The starting design was a 63-residue minibinder that laid two helices against strands and loops of elongation factor P from Acinetobacter baylyi.

Target: MPVMASYSTNEFKQGLKVMLDGNPCSIMENEYVKPGKGQAFNRVKLRNLKTGKVLEKTFKSGDSLEAADIVEVEMDYLYNDGELWNFMDPVTFEQIAADKVAMGDAAKWLKDDSNEKCSIMLFNGVPLNVSAPNFVVLKIVETDPGVRGDTSGGGGKPAKLETGAVVRVPLFVQQEDSVRVDTRTGEYLERA

Starting design: MSEEEKEEAAKAFRAALLNIYKEASKIIRKYVGDKEARKELREAIRKLMQAIMKIFEEELEKQ

In silico complex, binder last:
Amino acid sequence: MPVMASYSTNEFKQGLKVMLDGNPCSIMENEYVKPGKGQAFNRVKLRNLKTGKVLEKTFKSGDSLEAADIVEVEMDYLYNDGELWNFMDPVTFEQIAADKVAMGDAAKWLKDDSNEKCSIMLFNGVPLNVSAPNFVVLKIVETDPGVRGDTSGGGGKPAKLETGAVVRVPLFVQQEDSVRVDTRTGEYLERA
Amino acid sequence: MSEEEKEEAAKAFRAALLNIYKEASKIIRKYVGDKEARKELREAIRKLMQAIMKIFEEELEKQ
Repeated sequence: MPVMASYSTNEFKQGLKVMLDGNPCSIMENEYVKPGKGQAFNRVKLRNLKTGKVLEKTFKSGDSLEAADIVEVEMDYLYNDGELWNFMDPVTFEQIAADKVAMGDAAKWLKDDSNEKCSIMLFNGVPLNVSAPNFVVLKIVETDPGVRGDTSGGGGKPAKLETGAVVRVPLFVQQEDSVRVDTRTGEYLERA
Repeated sequence: MSEEEKEEAAKAFRAALLNIYKEASKIIRKYVGDKEARKELREAIRKLMQAIMKIFEEELEKQ
């Protein structure tokens, strides 16, 4: 028996997934206000999970919002077919596909037919957001062998990875080296 | 078999099937150039894995 089809304002807390104006949202903040006179209300900040935009709404205390069908799952990345990134559930072997919008920044870190496990946020069973593993090891396919020593400013050089992503690496790193990258920041960590 | 043992066996079998898929997919990527053929081969393997897993789970329920 489903217990929660909707949430009232006293149940609003950070992380709760609700529907607002047809969009899945995550509650960020919930401020209850009871004036000396007048009706109590809640000032609520929400993040629209489709757009990433933060909005603020005021609700009368006791108002309710329907629960959003948001499920976060871990799935294995399979391949990109030219338009969509395909994932498989490691338990059921069902395949789902994420489009470029859902993939966002994760697309540049994933090598086809790897063992990369990704976290996927599903809205009504459709991928809304894909997170790459925090760390990946990828091969450099192109980078400069050296730099002129007369340039002021930062160290490092750009390196193109086998997935097409570009990261900055120390000057001693060469083409064909494998590197570990923090996918959350896009930063080189070490040669692997 | 206890329910815990059944769950452990099922988990182990899924891991084995997944590994077979990953190895087969590497070979498909290496030797099969046609994108549609790759898709068909991968789908066929995935459907086979689902059928095998169903049989395995049904046999476990008999234990």

All structures and binding changes here were computed predictions, not laboratory measurements.

The binder's Arg14, Leu17, Leu18, Arg46, Met49 and Gln50 gathered around target Phe93. Its Tyr21 rested on target Leu78 and Met88, while its Ser25, Arg29 and Arg42 made polar contacts with target Asp113. Throughout, residues numbered above 63 are the target's and the rest are the binder's.

## Design 1

The Arg14→Tyr + Lys22→His variant had far lower predicted affinity than the starting design. Arg14 had lain against target Val91 and Phe93, and Lys22 against Asn115. Rings may fit poorly where those flexible chains sat, but no reliable pose emerged to show it.

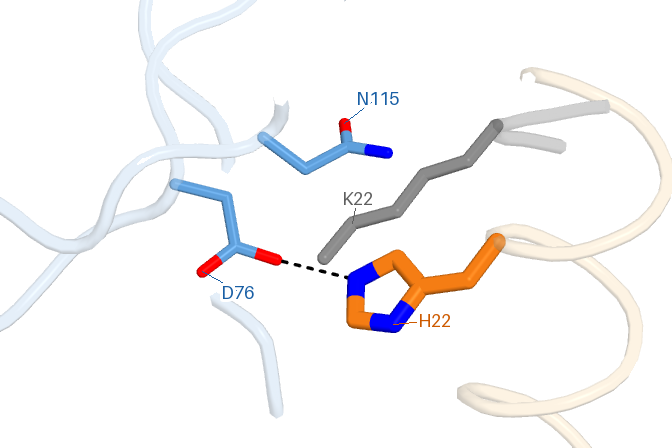
Lys22→His near target Asp76 and Asn115, with the old side chain gray, the new one orange and target residues blue. Here and below, any dashes link polar atoms that lie close in one sampled model; a bond that most other predictions lack is treated as absent in the text.

## Design 2

Under Tyr21→Ile + Glu43→Leu, the modelled interface became far weaker, and the binder's placement was uncertain. Tyr21 had covered target Leu78 and Met88, whereas Glu43 had no lasting contact, but their effects were not separated.

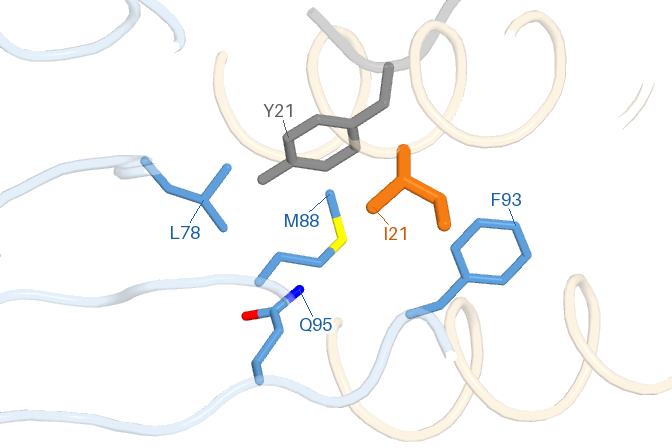
Tyr21→Ile beside target Leu78 and Met88.

## Design 3

Grafting Leu18→Gly + Lys22→Glu + Glu43→Met onto the starting design greatly loosened its predicted grip, leaving no dependable pose. Glycine removed the side chain that had met target Pro90 and Phe93, and Glu22 may have been repelled by Asp76.

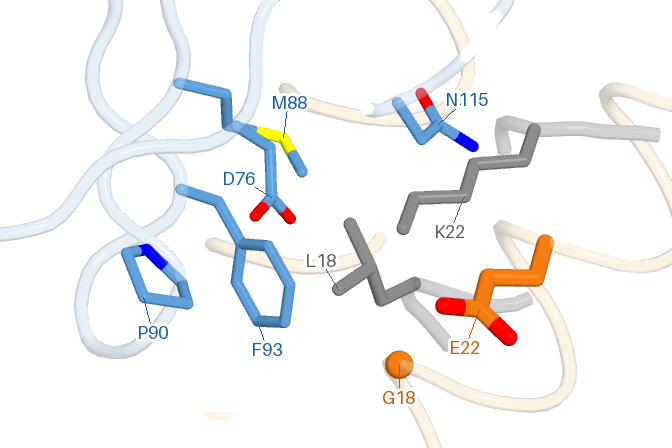
Leu18→Gly + Lys22→Glu near target Asp76, Pro90, Phe93 and Asn115.

## Design 4

Computed binding for Leu18→Met + Lys22→Gln was stronger than for the start, making this the best design so far. Flexible Met18 reached target Asp76 and Met88 instead of Pro90 and Phe93. The Gln22 amide hydrogen-bonded to Asn115 and touched Asp113, and Arg14 gained a hydrogen bond to the Val91 backbone. Either edit could have supplied the gain.

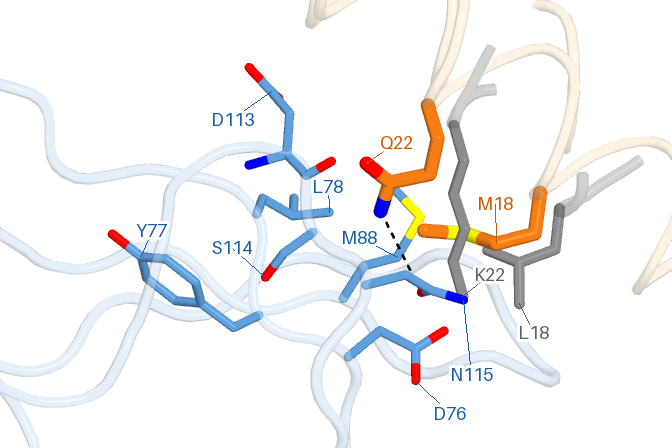
Leu18→Met + Lys22→Gln near target Asp76, Met88, Asp113 and Asn115.

## Design 5

With Arg29→Ile + Lys35→Arg, the target was predicted to be held far more weakly than by design 4. Ile29 touched target Asp113 but could not keep arginine's salt bridge, and Met18 and Gln22 lost packing. A new hydrogen bond from Arg35 to the Asn80 backbone apparently did not compensate.

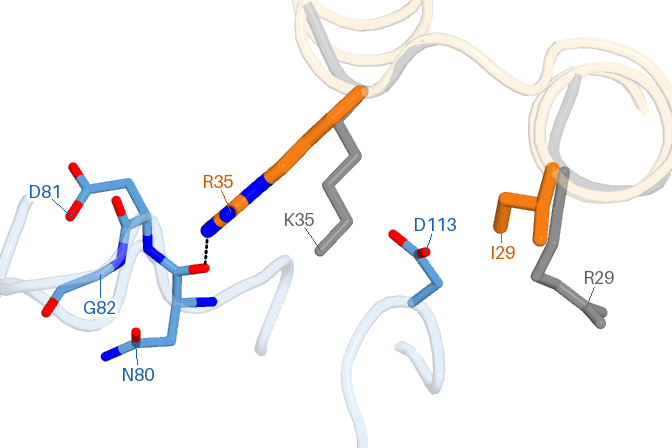
Arg29→Ile + Lys35→Arg near target Asn80 and Asp113, with the old binder laid onto the new pose.

## Design 6

The Arg29→Gln + Arg42→Glu + Arg46→Lys variant had much lower predicted affinity than design 4 and could not be placed reliably. Arg29 and Arg46 had paired with target Asp113 and Glu94, and Arg42 had leaned on Tyr79. Losing positive charge probably suited this acidic surface poorly.

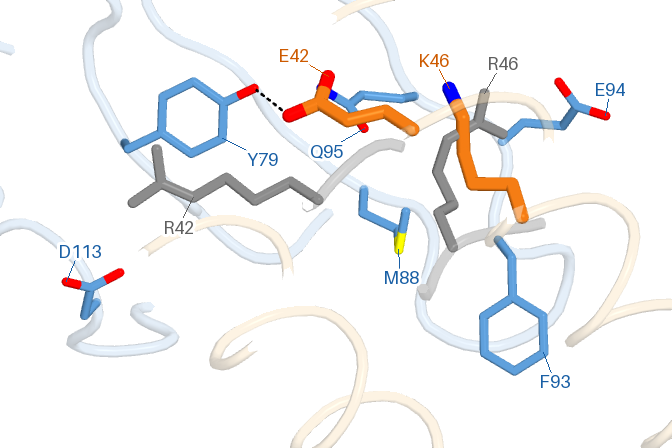
Arg42→Glu + Arg46→Lys near target Tyr79, Glu94 and Asp113.

## Design 7

Under Ser25→Gly + Lys39→Pro, the modelled interface became neither clearly stronger nor weaker, and design 4 stayed. Gly25 only grazed target Asp113, suggesting that serine's hydrogen bond there was dispensable. Position 39 had no steady contact before or after.

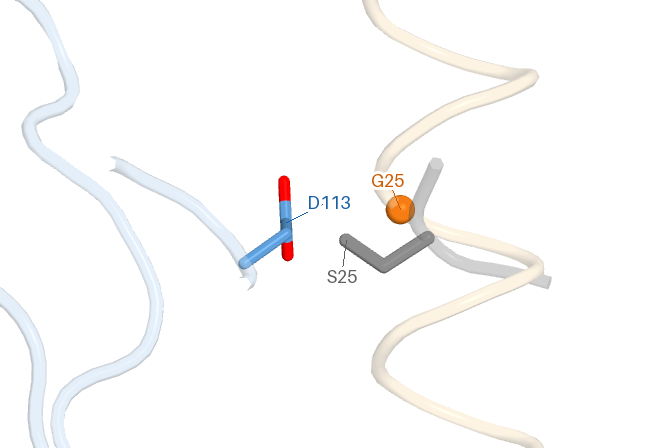
Ser25→Gly beside target Asp113.

## Design 8

Grafting Leu17→Ile + Gln50→Asp onto design 4 sharply loosened its computed grip, and no trustworthy pose remained. Both original residues had touched target Phe93, and Gln50 had hydrogen-bonded to Glu94 and the Thr92 backbone. The shorter, negative aspartate may have fallen short and repelled Glu94.

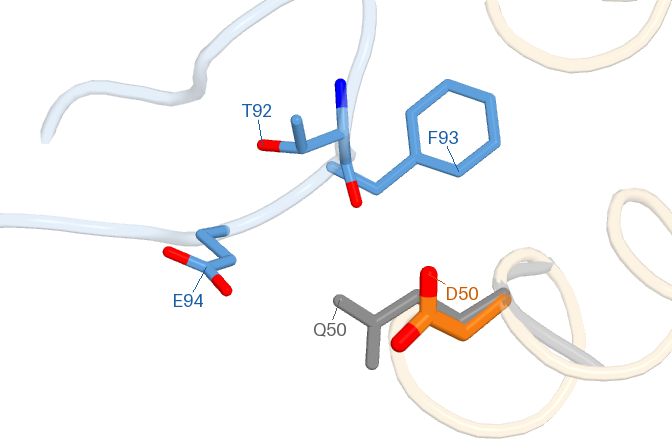
Gln50→Asp beside target Thr92, Phe93 and Glu94.

## Design 9

Predicted binding strength for Leu17→Ile + Gln22→Asn was lower than for design 4. Ile17 still met target Phe93, but Asn22, one carbon shorter than glutamine, lost the hydrogen bond to Asn115 and only brushed that loop. Met18 also left Asp76. Reach at position 22 may therefore have mattered.

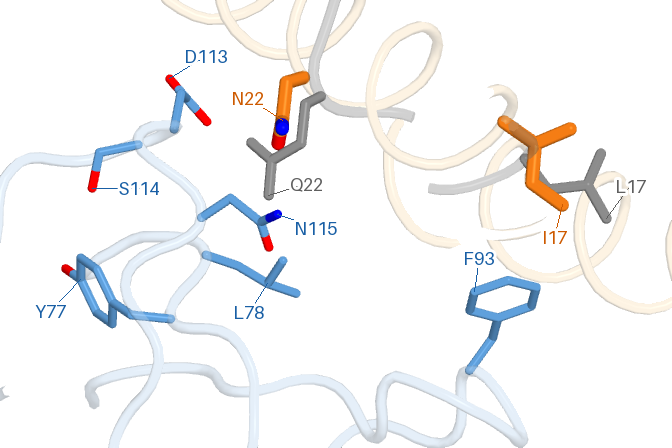
Leu17→Ile + Gln22→Asn near target Phe93, Asp113 and Asn115.

## Design 10

With Met18→Leu + Ser25→Thr + Met49→Leu, the target was expected to be held far more weakly than by design 4. Leu18 made only glancing contacts, Leu49 and Arg14 lost hold of target Phe93, and Thr25 hydrogen-bonded to Asn115 instead of Asp113. Branched leucines perhaps could not follow this surface as the methionines had.

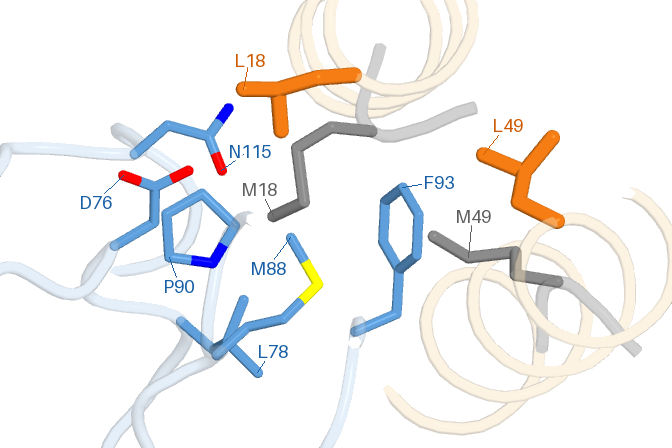
Met18→Leu + Met49→Leu near target Asp76, Met88 and Phe93.

## Design 11

The Gln22→Ile + Arg46→Val variant had lower computed affinity than design 4. Much of the packing survived, but these nonpolar side chains gave up hydrogen bonds to target Asn115 and the Phe93 backbone, along with the salt bridge to Glu94. Gln50 also lost its bond to Glu94, so packing alone seemed insufficient.

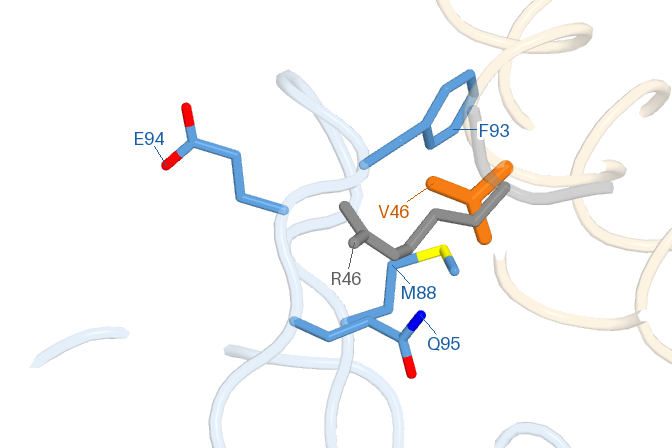
Arg46→Val beside target Met88, Phe93 and Glu94.

## Design 12

Under Tyr21→Gln + Arg29→Lys, the modelled interface became stronger, and this replaced design 4 as the best design so far. Gln21 only skimmed target Leu78 and Asn115, while Lys29 moved the salt bridge from Asp113 to Asp112. Met18 gained Pro90 and bonded through its backbone to Asn115, and Gln22 bonded to the Asp113 backbone, although Arg46 lost its hydrogen bond to Phe93. Removing the bulky ring may have let the first helix settle better, but neither edit was tested alone.

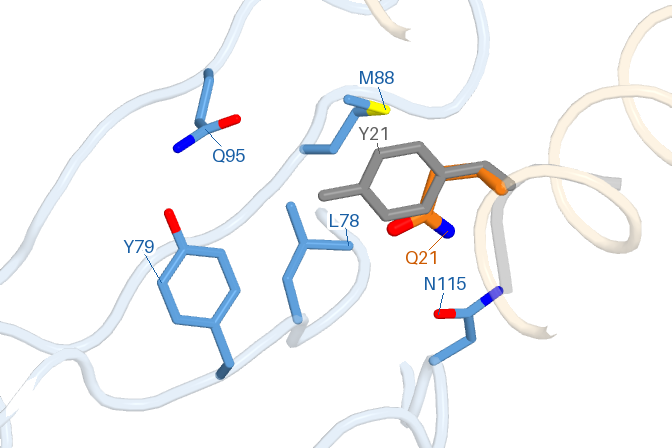
Tyr21→Gln near target Leu78, Met88 and Asn115.

## Design 13

Grafting Lys26→Trp + Arg46→Phe + Gln50→Ile onto design 12 greatly loosened its predicted grip and left the pose unresolved. Lys26 had touched target Asp113, and Arg46 and Gln50 had bonded to Glu94. The hydrophobic replacements probably left these acids short of partners.

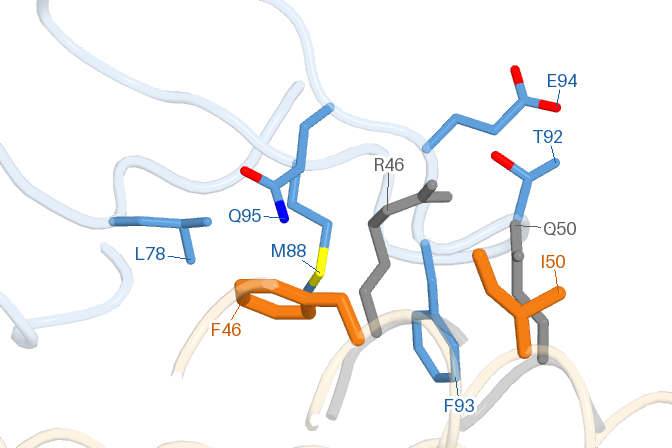
Arg46→Phe + Gln50→Ile near target Thr92, Phe93 and Glu94.

## Design 14

Computed binding for Gln22→Lys + Lys26→Ile + Arg42→Met was far weaker than for design 12. Gln22 and Lys26 had engaged the target's Asp113 loop, and Arg42 had rested on Tyr79. Losing the amide or moving the charges may have hurt, but without a credible pose the cause stayed open.

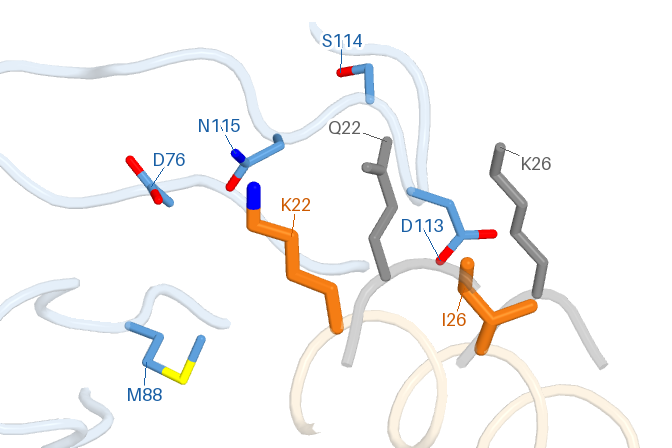
Gln22→Lys + Lys26→Ile near target Asp113 and Asn115.

## Design 15

With Arg14→His + Met49→Gln, the target was predicted to be held much more weakly than by design 12, in no settled pose. Both original side chains had lain against target Phe93, and Arg14 also against Val91. Shorter histidine and polar glutamine plausibly covered that hydrophobic patch less well.

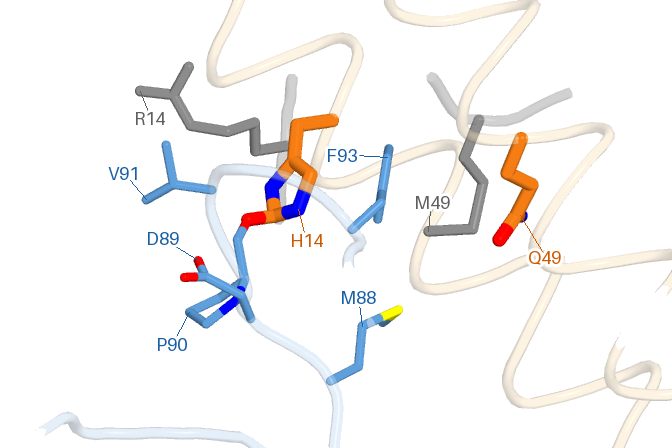
Arg14→His + Met49→Gln near target Val91 and Phe93.

## Design 16

The Ala10→Lys + Ser25→Gly + Arg38→Gln variant had higher predicted affinity than design 12 and was kept. The edited residues' contacts did not explain why: positions 10 and 38 had no steady partner before or after, and Gly25 lost the hydrogen bond to target Asp113. Elsewhere, Gln22 regained its bond to Asn115, Lys29 settled against Asp112 and Lys39 reached Asp81, while Lys26 left Asp113.

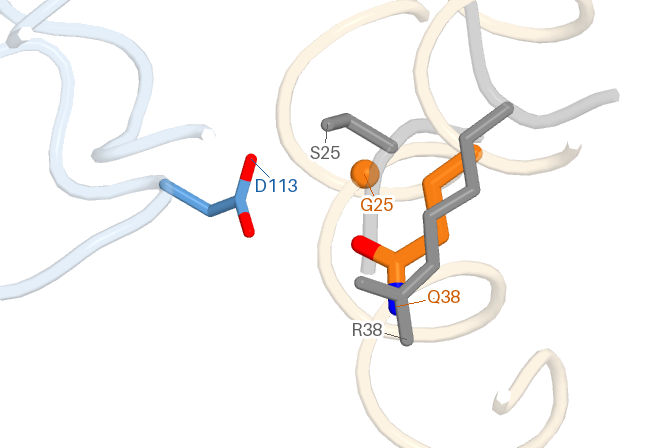
Ser25→Gly + Arg38→Gln, with target Asp113.

## What the target wants

Design 16 was the best overall, with far stronger predicted binding than the start. It carried Ala10→Lys + Leu18→Met + Tyr21→Gln + Lys22→Gln + Ser25→Gly + Arg29→Lys + Arg38→Gln.

Final design: MSEEEKEEAKKAFRAALMNIQQEAGKIIKKYVGDKEAQKELREAIRKLMQAIMKIFEEELEKQ

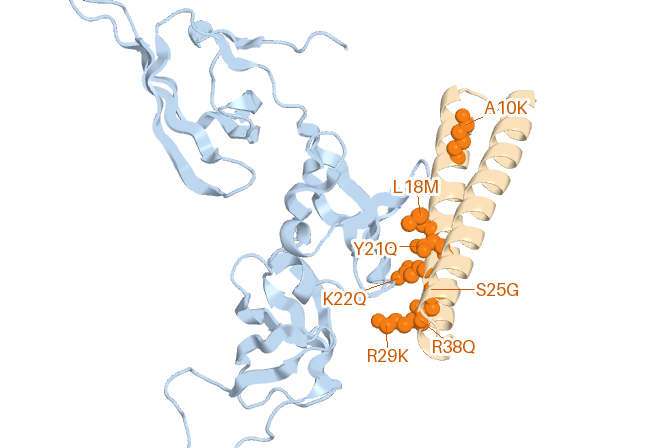
The final complex, with the target pale blue, the binder pale orange and side chains changed from the start as orange spheres.

The predictions favored surrounding target Phe93 with hydrophobic or long, flexible side chains: binder Arg14, Leu17, Met18, Met49 and Met53. Beside these, Arg46 and Gln50 combined packing on the ring with polar tips that engaged target Glu94.

At the target's loop from Asp112 to Asn115, they favored hydrogen-bonding glutamines at binder positions 21 and 22 and a positive charge at 29, while position 25 needed no side chain. Binder Lys39 and Arg42 completed the final interface with salt bridges to target Asp81 and Asp113.

The predictions disfavored designs with acids at binder positions 22, 42 or 50, nonpolar residues at 22, 29, 46 or 50, rings at 14, or shorter side chains at 18, 22 or 49. Because every design changed several residues together, these preferences remain inferences at any single position.